User: A tryptophan sits amid the helices of this site on a Nocardia DUF4254 domain-containing protein. How does the starting minibinder meet it?

Target: MTTTAVPDLAWPSQDSLLLAIRGQHIGRHPITRWAYQLGVVHTLLLDQPATVGIGCRRDRLVTAIDRWLRERAPAPHPNARPCPESVGALVDRIAAMQVRAFRLLMTRAADDPEVHDSWTSLAVLVEAYNDLVTGIDHRIYHLHTPQP

Starting binder: SILDKYKIEIKLKPAIKDGKIKAKMIAKITNKKTGKSLKVEDVVDSKNLIKVAKDLLLNFKKKFNASESTFQEVSDVFLVKLTRKYRKFLRALQ

Modelled complex:
């Protein structure tokens, strides 16, 4: 019954995603829990970039998001295009930029061009998240093909 | 959750300053129990938006004698909301 499917894929809102990356209101959704962990990873990358295995931790989190979504995303239309990037990769880029933007806000003069540039870049990435979610939900995109 | 204790409101309206379209930001943080509030109204663009936000949040910390953890959580919520509203505002101008 196509109309009775449980919406297991209740996407985190952009606000929930961003708050989870900050460690606030993480909740129980797997994507926000993985986004929180990506926030931790990117904070370590700024503070201790030589941390052993940090790249592996990041890659594993990206893969976890993409595997979870592959199991739950709606079947695409026959005409669907590939996603421009994986959802996991996009969440990773958002986490990186949000960690950077908040660090710059707290450590730089507020009129420093890097402060407003990073915040503008974050806003663009968040818009990309909303577009990607909409495209997947409306079956316009098919997910990036994972390697088993 | 601080959302049980504080109401955070942000509105952006079109404004013209120096012949350019900018945003008039109206932001308010209200303690739900006491009704005490802090409000700012200012004309912003991408260059000064974050400065205005940072100044408001520092004033909130001082005026409400907020703990560091409360200040951090209110700041995170405020800036997340502001990011969404400003991007929607810019998209609506296209």
């Amino acid at each position: 019954m196509t109309t009775t499917a449980v919406p297991d894929l209740a996407w985190p809102s952009q606000d929930s995603l961003l708050l989870a990356i900050r460690g606030q209101h993480i909740g129980r959704h797997p994507i926000t829990r993985w986004a929180y962990q990506l926030g931790v990873v990117h904070t370590l990358l700024l503070d201790q970039p030589a941390t052993v295995g940090i790249g592996c931790r990041r890659d594993r989190l990206v893969t976890a998001i993409d595997r979870w979504l592959r199991e739950r995303a709606p079947a695409p239309h026959p005409n669907a295009r590939p996603c421009p990037e994986s959802v996991g990769a996009l969440v990773d880029r958002i986490a990186a930029m949000q960690v950077r933007a908040f660090r710059l806000l707290m450590t730089r003069a507020a009129d420093d061009p890097e402060v407003h540039d990073s915040w503008t870049s974050l806003a663009v990435l968040v818009e990309a998240y909303n577009d990607l979610v909409t495209g997947i939900d409306h079956r316009i995109y098919h997910l990036h093909t994972p390697q088993p | 959750s601080i959302l049980d204790k504080y109401k955070i409101e942000i509105k952006l309206k079109p404004a013209i300053k120096d012949g350019k379209i900018k945003a008039k930001m109206i932001a308010k943080i209200t303690n739900k129990k006491t009704g005490k509030s802090l409000k700012v109204e200012d004309v912003v663009d991408s260059k000064n938006l974050i400065k205005v936000a940072k100044d408001l949040l520092l004033n909130f910390k001082k005026k409400f004698n907020a703990s560091e953890s409360t200040f951090q959580e209110v700041s995170d919520v405020f800036l997340v909301k502001l990011t969404r509203k400003y991007r929607k505002f810019l998209r609506a101008l296209q």

Model: All structures and outcomes here are computed predictions, with no assay behind them. The binder's first helix rests against that tryptophan, target Trp119, and nearby Leu105. Its second helix crosses a hydrophobic patch and forms salt bridges with target residues including Asp15, Arg22 and Glu127.

User: The first round makes S46H and K54D. Binder Ser46 grazes target His116 and Thr120, while Lys54 touches target Leu105 and Ala110 and hydrogen-bonds to Leu105's backbone. What happens?

Model: Predicted binding is far weaker, and no reliable pose emerges. Aspartate cannot donate lysine's hydrogen bond, a plausible cost, though neither change is isolated.

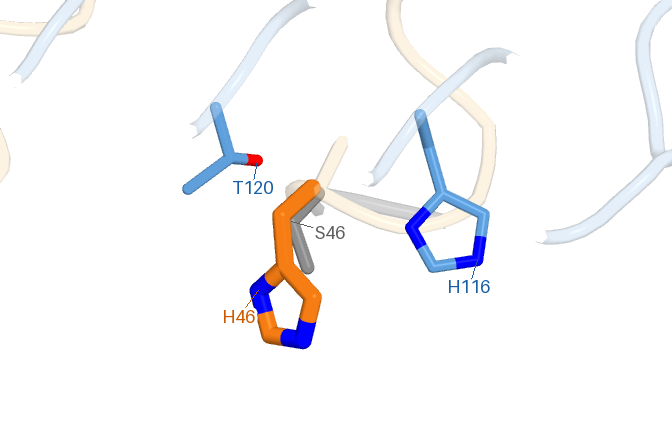
S46H overlaid on the earlier pose near target His116 and Thr120, with the old side chain gray, the new orange and target residues blue. The close-ups each come from a single predicted structure, whose polar contacts are dashed; only those that persist from model to model count as bonds in the text.

User: What about L3H with K54S? Binder Leu3 only brushes target His25.

Model: The pair ranks lower. His3 has no lasting contact, and Ser54 hardly reaches target Leu105, probably being too short for the hydrogen bond.

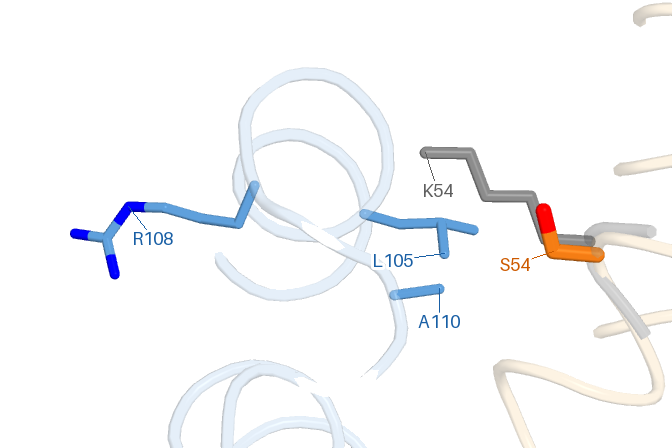
K54S beside target Leu105, Arg108 and Ala110.

User: And replacing that lysine alone, with K54L?

Model: It is expected to hurt. Leucine still touches target Leu105 and Ala110, but the hydrogen bond goes and the pose shifts. Packing alone seems insufficient here.

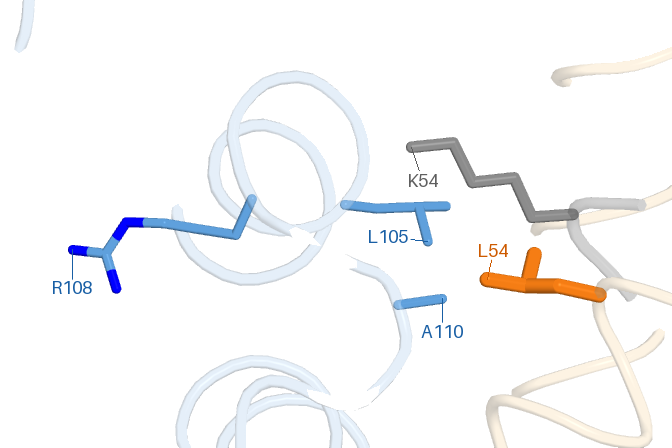
K54L beside target Leu105, Arg108 and Ala110.

User: How about K54G?

Model: Predicted binding is weaker. Glycine keeps no steady contact, again suggesting that lysine's reach and amino group matter. The start remains the baseline.

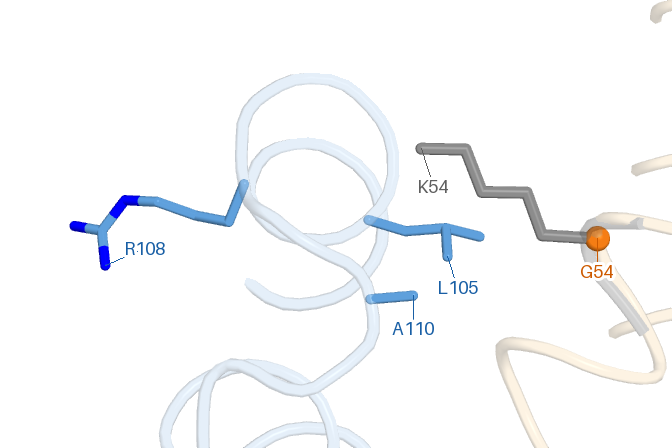
K54G beside target Leu105, Arg108 and Ala110.

User: Binder Val80 rests against target Asp15, Leu18 and Leu19. What does V80Y do?

Model: It is predicted to bind far worse. Tyrosine hydrogen-bonds to Asp15, but the binder shifts, and its Glu73 and Asp76 lose hydrogen bonds to target His25 and Gln24. The ring is probably too bulky.

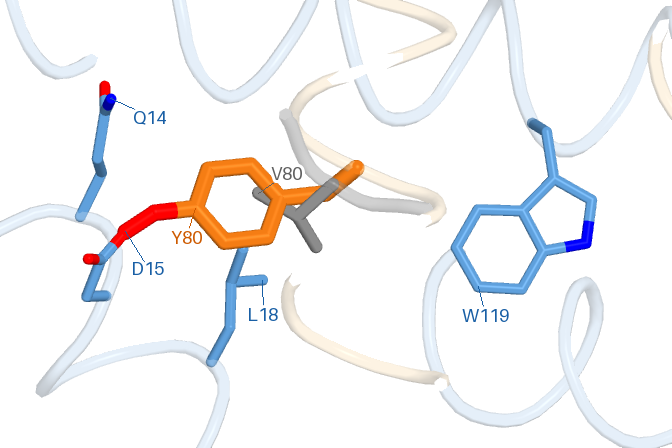
V80Y, with the old binder overlaid on the new pose, near target Gln14, Asp15, Leu18 and Trp119.

User: Binder Arg84 touches target Gln14 and forms a salt bridge with Asp15. How does R84Y fare?

Model: It ranks higher and becomes the baseline. Tyrosine keeps the Gln14 contact without the bridge, and binder Tyr86 replaces Thr83 against target Ala123. These contacts do not clearly explain the gain.

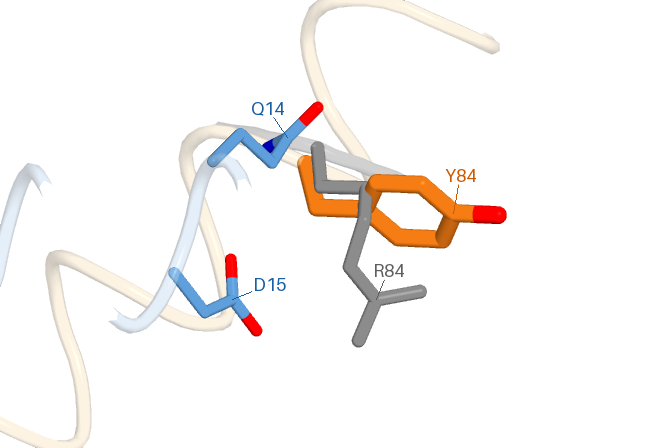
R84Y beside target Gln14 and Asp15.

User: Next come E73Q, T83M and Y84R. On the target, the old glutamate touches Gln24, the threonine Leu18 and Leu122, and the tyrosine Gln14. The result?

Model: Predicted binding is stronger, and all three carry forward. Gln73 stays against Gln24, Met83 adds target Trp119 and Ala123, and Arg84 again bridges to Asp15. Fuller hydrophobic packing may contribute, but no single change can be credited.

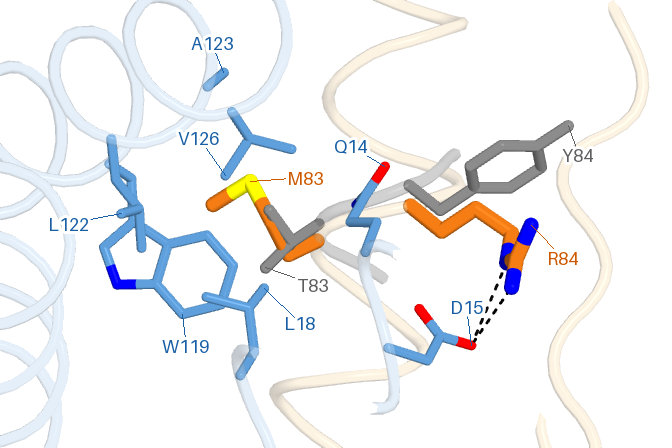
T83M and Y84R near target Asp15, Leu18, Trp119, Leu122 and Ala123.

User: What if R84P replaces that bridging arginine?

Model: The design ranks lower. Proline just grazes target Gln14. Since tyrosine does well without the bridge, the likelier problem is proline disturbing the binder's second helix.

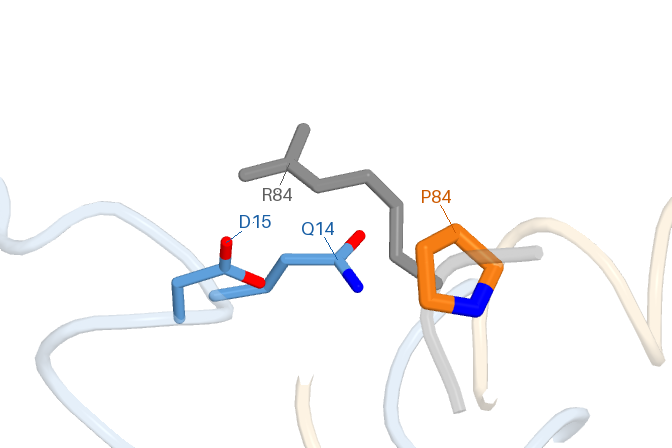
R84P beside target Gln14 and Asp15.

User: And K32L, in a binder loop with no steady target contact?

Model: Predicted binding is about the same, so the baseline stays. Leucine does not engage the target either.

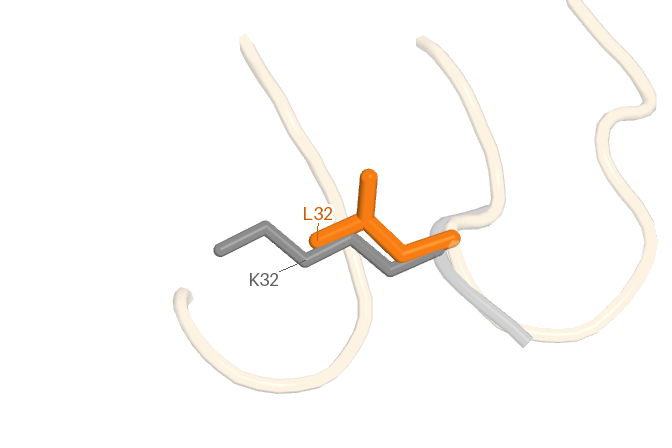
K32L, with no target residue close enough to draw.

User: This round pairs K81R and M83A. Binder Lys81 has no lasting contact, while Met83 meets target Leu18, Trp119, Leu122 and Ala123. What follows?

Model: Together they are expected to help, giving a new baseline. Arg81 forms a salt bridge with target Asp15, and Ala83 only skims Trp119 and Ala123. The pose shifts, bringing binder Ile2 and Leu3 onto target Leu19. The charge pair and new seating may outweigh methionine's packing, though the changes are not tested separately.

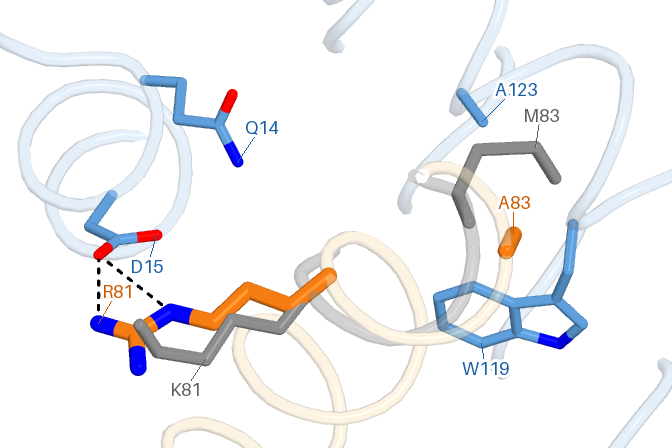
M83A and K81R, with the old binder overlaid on the new pose, near target Gln14, Asp15, Trp119 and Ala123.

User: What of I50L with L79G? Binder Ile50 lies against target His116 and Trp119, and Leu79 against target Leu105 and Trp119.

Model: The pair ranks about level and is not kept. Leu50 adds target Leu105 and Val115, while Gly79 gives up nearly all contact. Gain and loss may cancel.

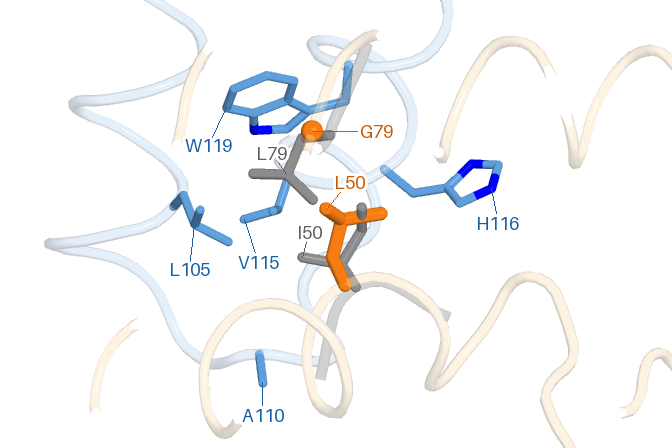
I50L and L79G near target Leu105, Val115, His116 and Trp119.

User: Binder Phe71 sits against target Phe102 and Met106. How does F71L compare?

Model: Predicted binding is essentially unchanged, and the baseline holds. Leucine scarcely reaches either residue, so that packing may contribute little.

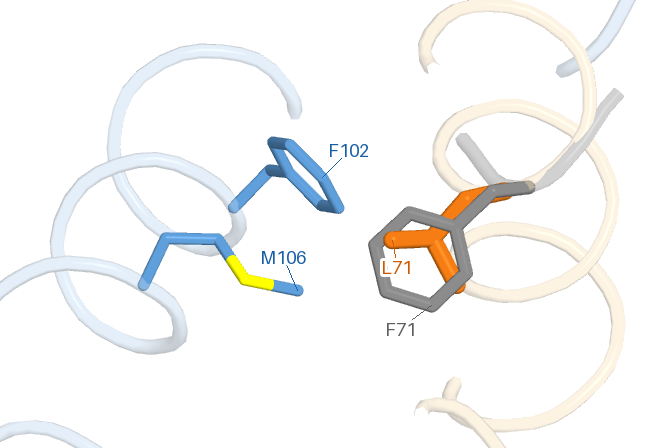
F71L beside target Phe102 and Met106.

User: Now F71I joins Q72T and V77E. Binder Gln72 touches target Arg22 and Phe102, and Val77 touches target Asp15 and Leu19. What happens?

Model: This variant is predicted to bind far worse and cannot be placed with confidence. Glutamate near Asp15 may be repelled, and beta-branched isoleucine and threonine can strain helices, but the cause is unresolved.

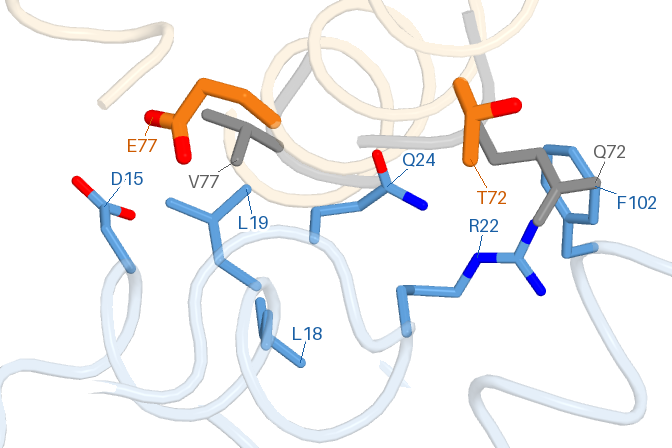
Q72T and V77E near target Asp15, Leu19, Arg22 and Phe102.

User: And S1E, I2L and S75Y? Binder Ser1 brushes target Leu19, Gln24 and Ile26. Ile2 touches Leu19 and hydrogen-bonds through its backbone to Gln24, and Ser75 meets target Phe102.

Model: The set ranks lower. Glu1 and Leu2 make little contact. Tyr75 spreads over target Phe102, Leu105 and Met106, while binder Phe71 loses its packing. Loosening the binder's N-terminus may be the cost, or the tyrosine may crowd its neighbors.

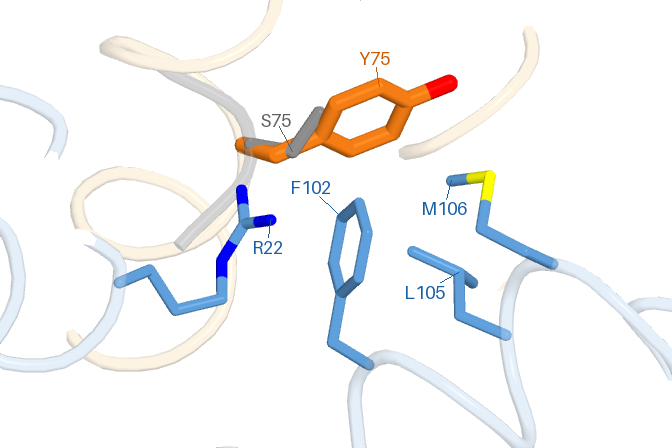
S75Y near target Arg22, Phe102, Leu105 and Met106.

User: What about S1Y alone, at that lightly touching serine?

Model: It ranks about the same and is not carried forward. Tyrosine hydrogen-bonds to target Ser16 and lies against Leu19 and Ile26. Contacts at a flexible chain end may be worth little.

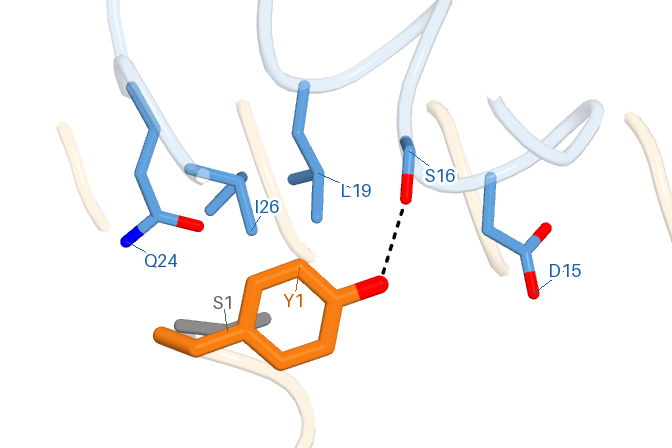
S1Y near target Ser16, Leu19 and Ile26.

User: And Q72K, where the binder's glutamine meets target Arg22 and Phe102?

Model: Predicted binding is weaker. Lysine hydrogen-bonds to Arg22's backbone but brings two positive charges together. The pose shifts, and binder Ile2 and Leu3 leave target Leu19. Repulsion is the likely reason.

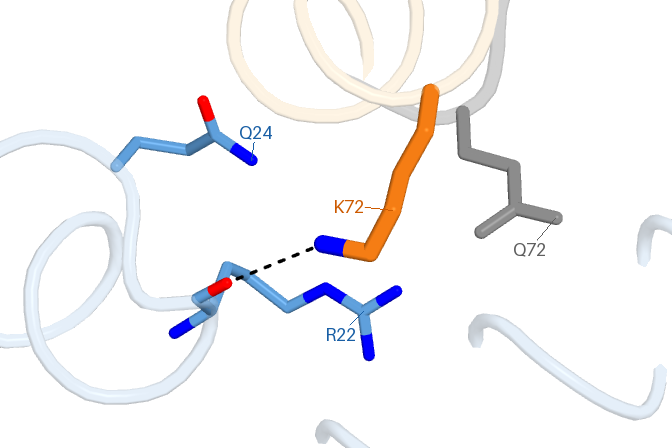
Q72K, with the old binder overlaid on the new pose, near target Arg22 and Gln24.

User: Which design ranks highest overall?

Model: The baseline from the K81R and M83A round, which is predicted to bind far better than the start, with a confidently modelled interface. Its net changes are E73Q, K81R and T83A.

Final binder: SILDKYKIEIKLKPAIKDGKIKAKMIAKITNKKTGKSLKVEDVVDSKNLIKVAKDLLLNFKKKFNASESTFQQVSDVFLVRLARKYRKFLRALQ

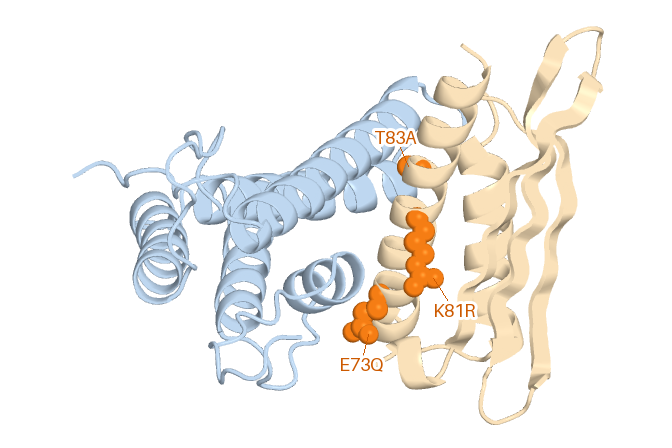
The final complex, with the target pale blue, the binder pale orange and side chains that differ from the start as orange spheres.

User: So what does this target want from a binder?

Model: The predictions favor a hydrophobic center with complementary charges around it. Binder Ile50, Leu79 and a compact Val80 cover target Trp119, while Lys54 supplies a long hydrogen-bond donor for target Leu105's backbone. Binder Ile2, Leu3 and Val77 gather on target Leu19.

Around these, binder Asp76 pairs with target Arg22, Arg81 with target Asp15, and Arg84 and Arg87 with target Glu127. A small residue at binder position 83 is favored in combination with Arg81.

The predictions argue against short or nonpolar residues at binder position 54, a bulky ring at 80, proline at 84 and positive charge at 72. Less certainly, they also disfavor an acidic residue at 77.